Client: How does a binder grip a site where nonpolar isoleucine, methionine and proline side chains lie among charged groups? My target is a putative dihydroneopterin aldolase from Burkholderiaceae, and I have a 63-residue minibinder.

Target sequence: MKPFEPLNAGGQGWRVVVDELIVMTRIGLYEHEHRAPQPVCIDASLRYRSTPHESNNGLIDYEAWCNRVSAYLEAKTHTRLLETLAVEVAALSFDEWPALDAITLTLHKPKIREGTKRLGLELDWRRADYDAWRMQAAAQQAATQ

Starting binder: VDKEKAEEVLDIFEEYFDEVMTYGKLLLRSGKLNEESIRKVLKYFKQAAEDLEEDLIKVIEKS

Computed backbone of the complex, before any changes:
Amino acid sequence: MKPFEPLNAGGQGWRVVVDELIVMTRIGLYEHEHRAPQPVCIDASLRYRSTPHESNNGLIDYEAWCNRVSAYLEAKTHTRLLETLAVEVAALSFDEWPALDAITLTLHKPKIREGTKRLGLELDWRRADYDAWRMQAAAQQAATQ
Amino acid sequence: VDKEKAEEVLDIFEEYFDEVMTYGKLLLRSGKLNEESIRKVLKYFKQAAEDLEEDLIKVIEKS
Repeated sequence: MKPFEPLNAGGQGWRVVVDELIVMTRIGLYEHEHRAPQPVCIDASLRYRSTPHESNNGLIDYEAWCNRVSAYLEAKTHTRLLETLAVEVAALSFDEWPALDAITLTLHKPKIREGTKRLGLELDWRRADYDAWRMQAAAQQAATQ
Repeated sequence: VDKEKAEEVLDIFEEYFDEVMTYGKLLLRSGKLNEESIRKVLKYFKQAAEDLEEDLIKVIEKS
């Protein structure tokens, strides 16, 4: 007899897919990058915790998600690393959409390399990964006080 | 000195508008061409012009 198997990868199979969300944000390591906002391309997969349903907490309104991410990134101060942007977008997504179980974010700057279709990074987090990251960040904050 | 400031001014123009042009190319070539998408591109051109003004004033105010 096989013991109870946990649901794998959210078990429900539903994802919101966002391809080529393009946002203007202040990003980059170099001084000349601190003046003008640059386009950043975002691909996202937003996995449901359970089968989507019409309650406020049961849906991921992908138009609202796109608008929220765009508004956040457009308004923020300069960020040096794409990794930081990815973490911030994942955090607001988990905090604001209870139906979200996992997120995959691919971020890239379109002007990095001619001849290369995409060069960037990908963050792949389940909610538990975000929760652990939050707890670690809070512990580090408390230790420095 | 005047030449150096002029080149800096031109660099600032290029820095802002090249980025918005990249945004426009990405959005308009890969997305639907419609009023909404054009307004998004225009919005960023307007924002760039406002931000650019501040940087240009700083260049001129240098001794």

Consultant: It has to cover the nonpolar surface while accommodating the charges, here using two helices. Every structure and binding outcome we discuss is computed, not measured. Each mutant is compared with the parent sequence, meaning the best design so far.

Client: How does L27V/K43R alter recognition of the target?

Consultant: Predicted recognition worsens. In the parent, Leu27 grazes target Ile22 and Lys43 forms a salt bridge with target Glu74. Valine is shorter and arginine keeps the charge, but the mutant has no reliable bound structure to show which matters.

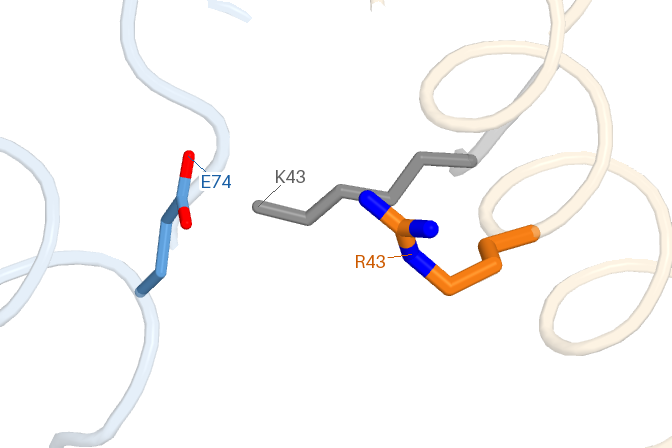
K43R beside target Glu74, with the old side chain gray, the new one orange and the target blue. Each close-up shows one of several predicted models, with close polar atoms joined by dashes; a bond that most other predictions lack is treated as absent in the text.

Client: Does E15L/V20L improve on the parent sequence?

Consultant: No, predicted binding declines. Binder Glu15 pairs with target Arg35 and rests against Ala36, while binder Val20 brushes target Met24. Leucine cannot keep that salt bridge, a possible cost, though the new contacts are uncertain.

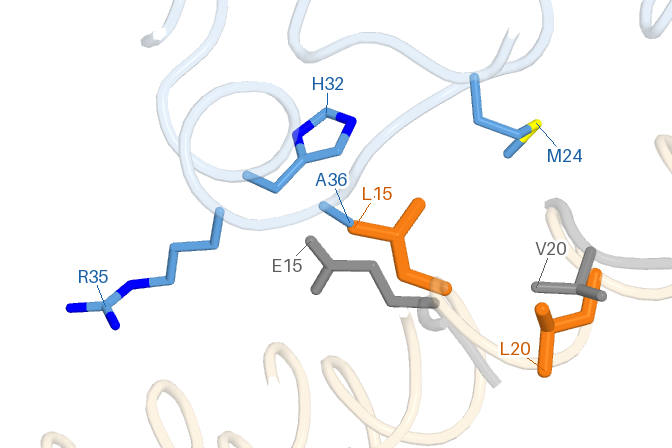
E15L/V20L with target Met24, His32, Arg35 and Ala36.

Client: Is E19A/Y23K predicted to strengthen or weaken binding?

Consultant: It is predicted to weaken it. Binder Glu19 meets target Gln38, Pro39 and Lys111, and binder Tyr23 covers target Ile22, Met24 and Pro39. The mutant's placement is unclear, but removing a salt bridge to Lys111 and bringing charge to a nonpolar patch could both hurt.

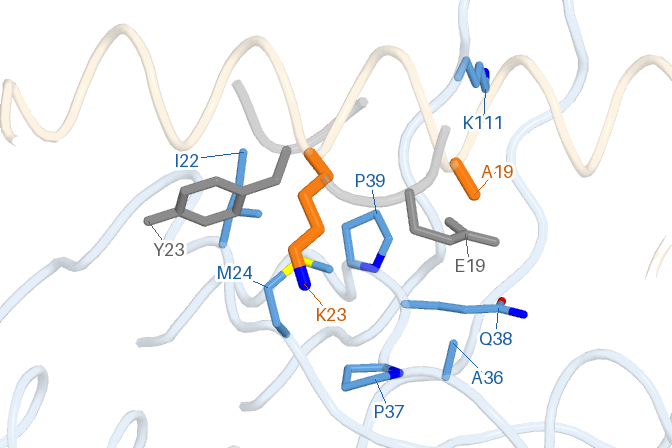
E19A/Y23K with target Ile22, Met24, Pro39 and Lys111.

Client: Does E19N/Q47E leave binding unchanged?

Consultant: No, predicted binding goes down. Asn19 cannot form the salt bridge to target Lys111, and binder Gln47, which hydrogen-bonds to target Glu74, becomes an acid that might repel it. No dependable structure confirms either cause.

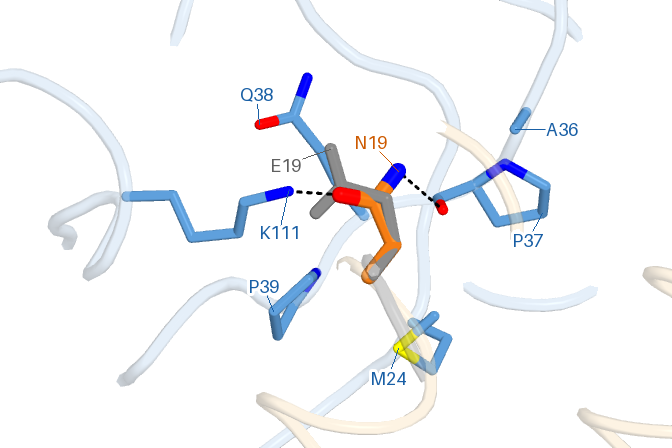
E19N with target Gln38, Pro39 and Lys111.

Client: What does E19N/K62E do to recognition?

Consultant: Predicted recognition is about the same. Binder Asn19 loses the salt bridge but hydrogen-bonds to the backbone of target Pro37 and lies along Pro37, Gln38 and Pro39, plausibly an even trade. Binder position 62 has no lasting contact either way.

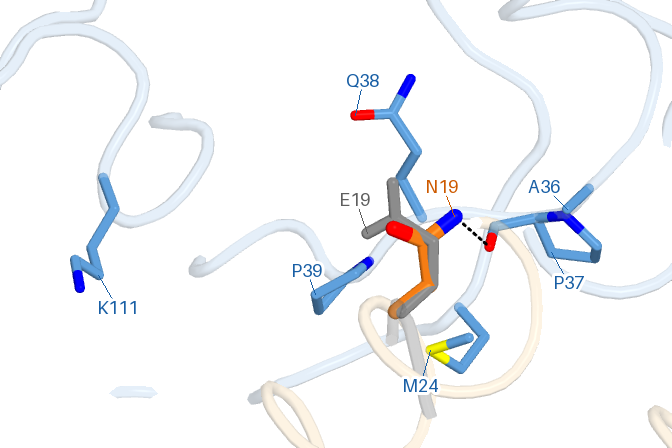
E19N with target Pro37, Gln38 and Pro39.

Client: Compared with the parent sequence, does Y16L/T22Q bind better?

Consultant: No, it is expected to bind less well. Binder Tyr16 lies against target Arg35 and Ala36, and binder Thr22 against target Pro39, Pro110 and Lys111. Losing the ring or lengthening the polar side chain may spoil the fit, though the new arrangement is unresolved.

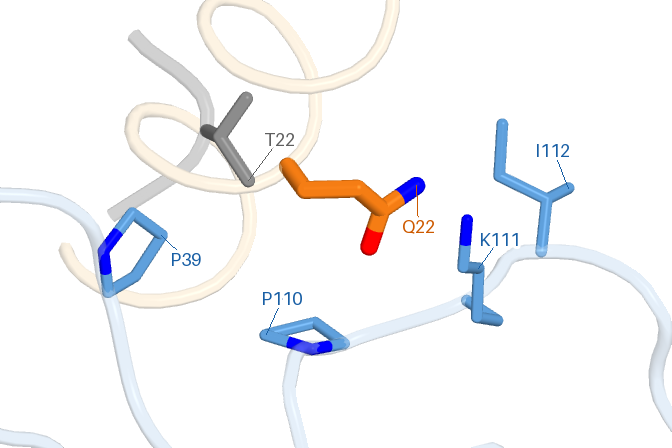
T22Q with target Pro39, Pro110 and Lys111.

Client: Should T22L/L26I strengthen or weaken binding?

Consultant: The prediction is weaker binding. Binder Thr22 and Leu26 both meet target Pro110, and Leu26 also covers target Ile22. Both replacements are nonpolar, so shape may be the problem, but there is no trustworthy pose to check.

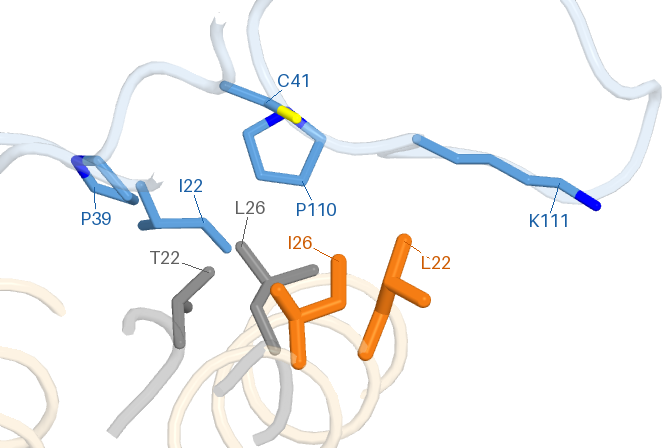
T22L/L26I with target Ile22, Pro39 and Pro110.

Client: Is binding unchanged with L27F/Y44H?

Consultant: No, computed binding falls. Binder Leu27 only skims target Ile22, while binder Tyr44 leans on target Met24 and Glu74. Phenylalanine might crowd the site, or histidine cover it less well; the mutant cannot be placed reliably.

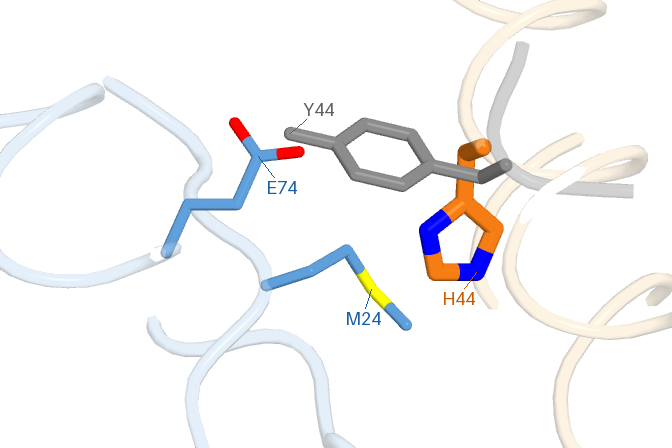
Y44H laid onto the parent's pose, with target Met24 and Glu74.

Client: How does E19N/E36K affect recognition?

Consultant: Modelled recognition holds level. Binder Asn19 replaces the salt bridge with hydrogen bonds to target Lys111 and the Pro37 backbone. Binder Lys36 just reaches target Glu63, where glutamate had no stable contact. The starting binder remains the parent.

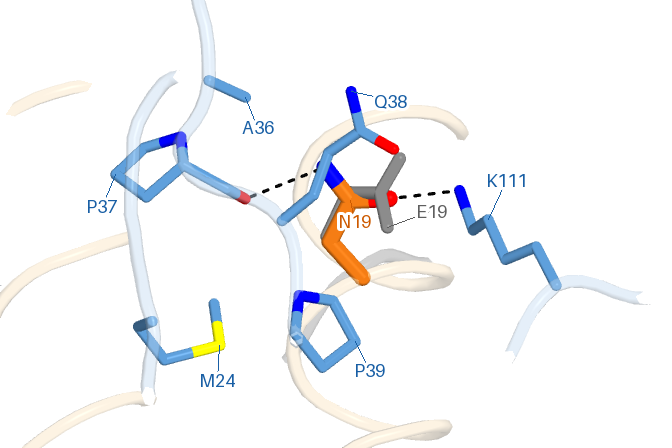
E19N with target Pro37, Gln38 and Lys111.

Client: Does E19N/K32Q improve binding over the parent sequence?

Consultant: Yes, predicted binding improves greatly. Asn19 again hydrogen-bonds to target Pro37 and Lys111. In the binder's loop, Gln32 hydrogen-bonds to the backbone of target Glu20, whereas Lys32 had no steady partner. Elsewhere, binder Glu15 gains a hydrogen bond to target His32, and binder Lys40 takes over from Lys43 in pairing with target Glu74. Earlier E19N mutants bring no gain, which suggests a role for Gln32, but it never appears alone. Both mutations enter the parent sequence.

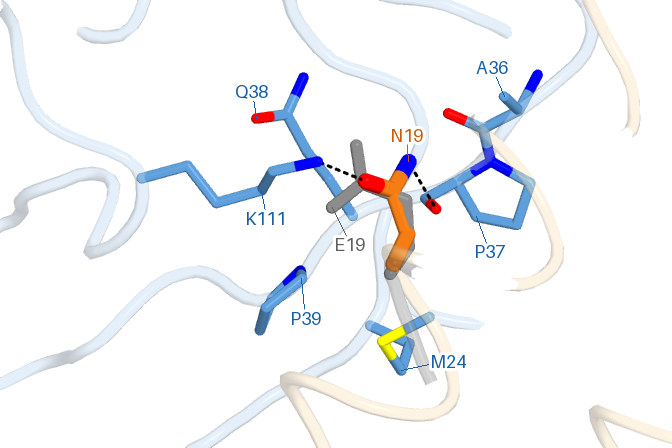
E19N with target Pro37, Gln38 and Lys111.

Client: Is N19Y/V20F expected to strengthen or weaken binding?

Consultant: It is expected to weaken it sharply. The mutant gives up Asn19, with its hydrogen bonds, and the small Val20 near target Met24. Two aromatic rings may be too bulky here, although their positions are uncertain.

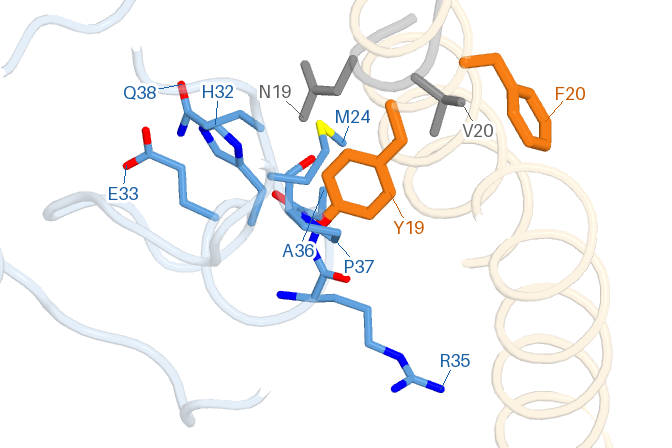
N19Y/V20F laid onto the parent's pose, with target Met24, Pro37 and Gln38.

Client: Does F13S/K62E leave binding unchanged?

Consultant: Yes, predicted binding is about the same. Ser13 loses the contact that binder Phe13 makes with target Arg35, and binder Asp51 also leaves that arginine, so these contacts seem dispensable. Position 62 stays unengaged, and the parent is kept.

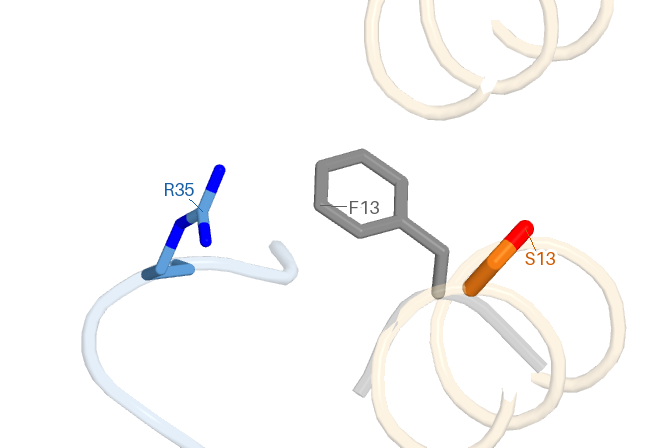
F13S with target Arg35.

Client: How does E15P/L26K change recognition?

Consultant: Predicted recognition becomes much worse. Binder Glu15 hydrogen-bonds to target His32, and binder Leu26 nestles against target Ile22, Pro39 and Pro110. Proline may disrupt the first helix, and lysine brings charge to a nonpolar spot, but no credible complex separates these explanations.

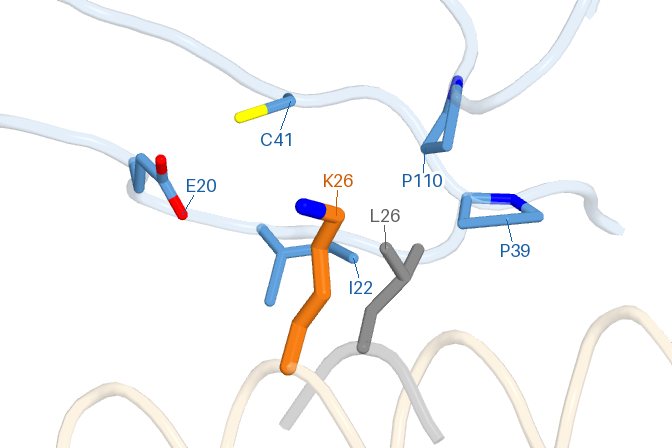
L26K with target Ile22, Pro39 and Pro110.

Client: Does R29Y/D51W bind better than the parent sequence?

Consultant: No, computed binding declines steeply. Binder Arg29 has no steady partner, while binder Asp51 rests on target Arg35. Tryptophan could be too large there, though without a settled pose Tyr29 cannot be excluded.

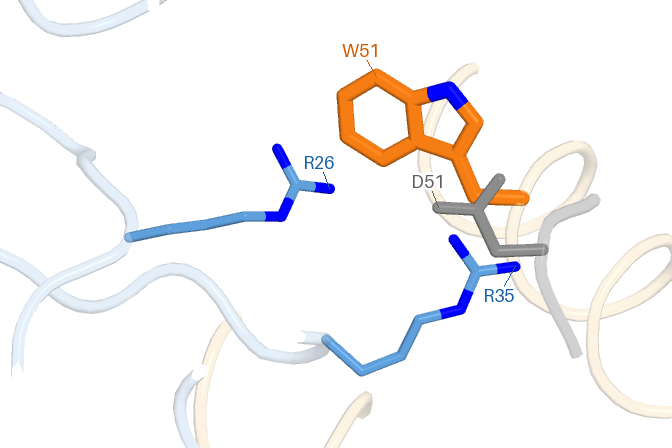
D51W laid onto the parent's pose, with target Arg26 and Arg35.

Client: Would F13P/L26I strengthen or weaken binding?

Consultant: It is predicted to weaken it greatly. Binder Ile26 keeps target Ile22 and Pro110 but loses Pro39. Binder positions 13 and 51 lose target Arg35, as they do harmlessly in the Ser13 mutant. Helix strain from proline or poorer packing by isoleucine is therefore a likelier cause.

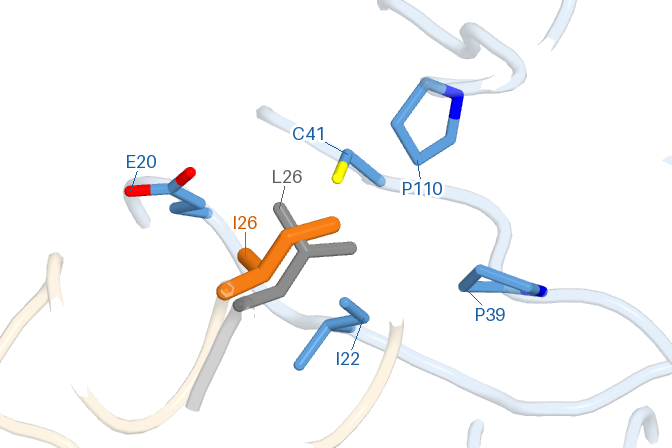
L26I with target Ile22, Pro39 and Pro110.

Client: Does binding stay the same with F13S/D51L?

Consultant: No, predicted binding goes up substantially. Binder Ser13 releases target Arg35, while Leu51 lies against it as Asp51 does in the parent. Binder Ile12 and Tyr16 gain contacts with target His32, although Asn19 loses its hydrogen bond to target Pro37. Leucine may better suit arginine's hydrocarbon stem. F13S is neutral alongside K62E, which points toward Leu51, but the pair may act together. Both join the parent sequence.

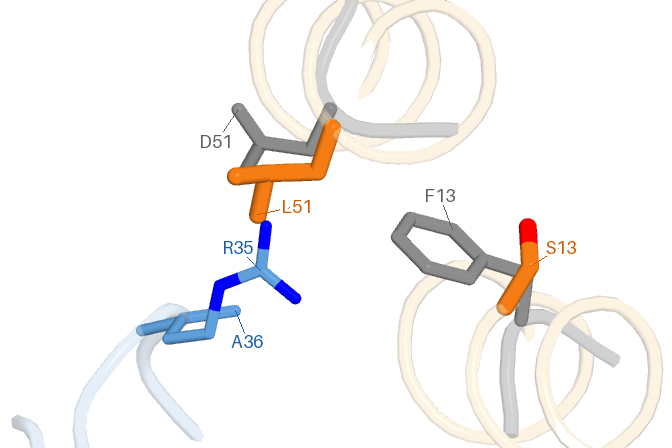
F13S/D51L with target Arg35 and Ala36, the old binder laid onto the new pose.

Client: How does Q32M/L51H alter recognition?

Consultant: Modelled recognition worsens. Binder Met32 loses the hydrogen bond to the target's Glu20 backbone. Binder His51 still touches target Arg35 and adds hydrogen bonds to it. These apparently fail to make up for losing glutamine, leucine or both.

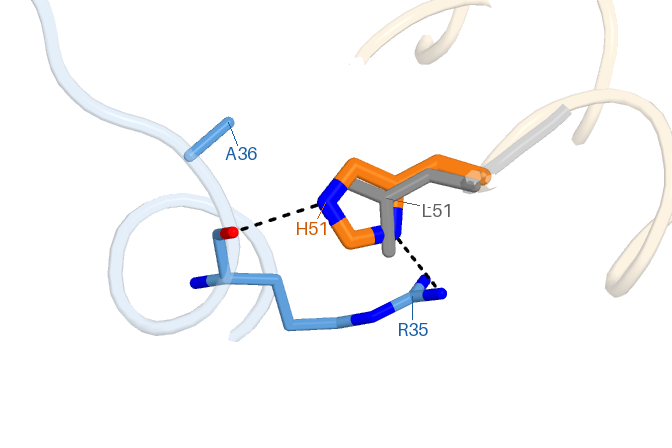
L51H with target Arg35 and Ala36.

Client: Is S30T/L51V an improvement on the parent sequence?

Consultant: No, predicted binding declines. Binder Ser30 grazes target Glu20 and Ile22, whereas Thr30 sits against Glu20. Binder Val51 keeps target Arg35. The contacts do not explain the decline, though valine may cover the arginine less fully.

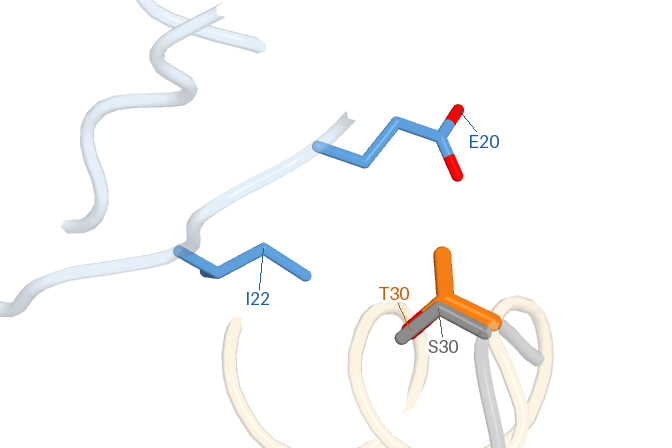
S30T with target Glu20 and Ile22.

Client: Is T22I/R29K predicted to strengthen or weaken binding?

Consultant: Neither; predicted binding stays about the same. Binder Ile22 keeps target Pro39 and Pro110 and adds Lys111, while Lys29 loses the salt bridge that Arg29 now makes with target Glu20. The effects may cancel, and the parent stays.

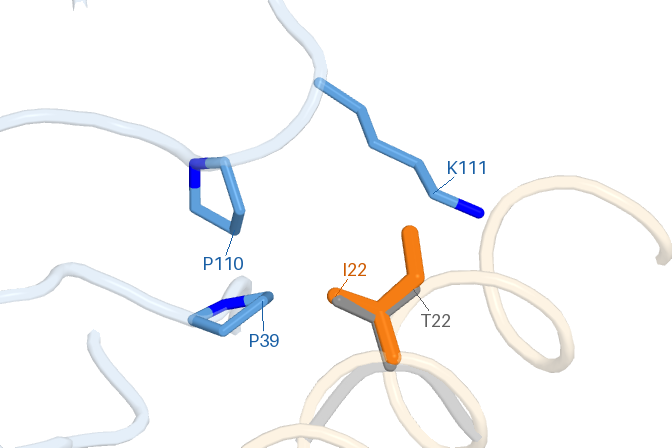
T22I with target Pro39, Pro110 and Lys111.

Client: Which design ranks highest overall?

Consultant: F13S/E19N/K32Q/D51L, which is predicted to bind far better than the start, with a confidently modelled interface.

Its sequence: VDKEKAEEVLDISEEYFDNVMTYGKLLLRSGQLNEESIRKVLKYFKQAAELLEEDLIKVIEKS

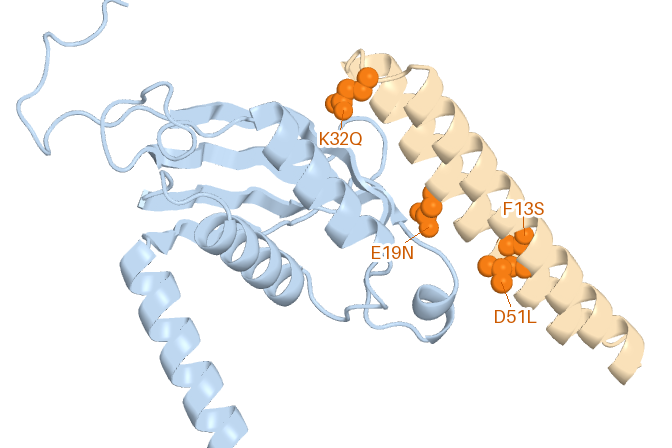
The final complex, with the target pale blue, the binder pale orange and the side chains of F13S/E19N/K32Q/D51L as orange spheres.

Client: What does this target want from a binder?

Consultant: The predictions favor a first helix that covers target Ile22, Met24, Pro39 and Pro110 using Tyr23, Leu26 and a beta-branched residue at position 22. Binder Ile12, Glu15 and Tyr16 gather around target His32, and a compact Asn19 fits beside target Gln38. Target Glu20 offers its backbone to the amide of binder Gln32 and its charge to Arg29.

On the second helix, they favor Lys40 opposite target Glu74, Tyr44 over target Met24, and Leu51 against target Arg35, whose charge is met by binder Glu54 and Asp55.

Because the mutations come in pairs, individual preferences remain inferences. Still, the predictions argue against proline in the first helix, lysine at binder positions 23 and 26, isoleucine at 26, and large rings at 19, 20 and 51.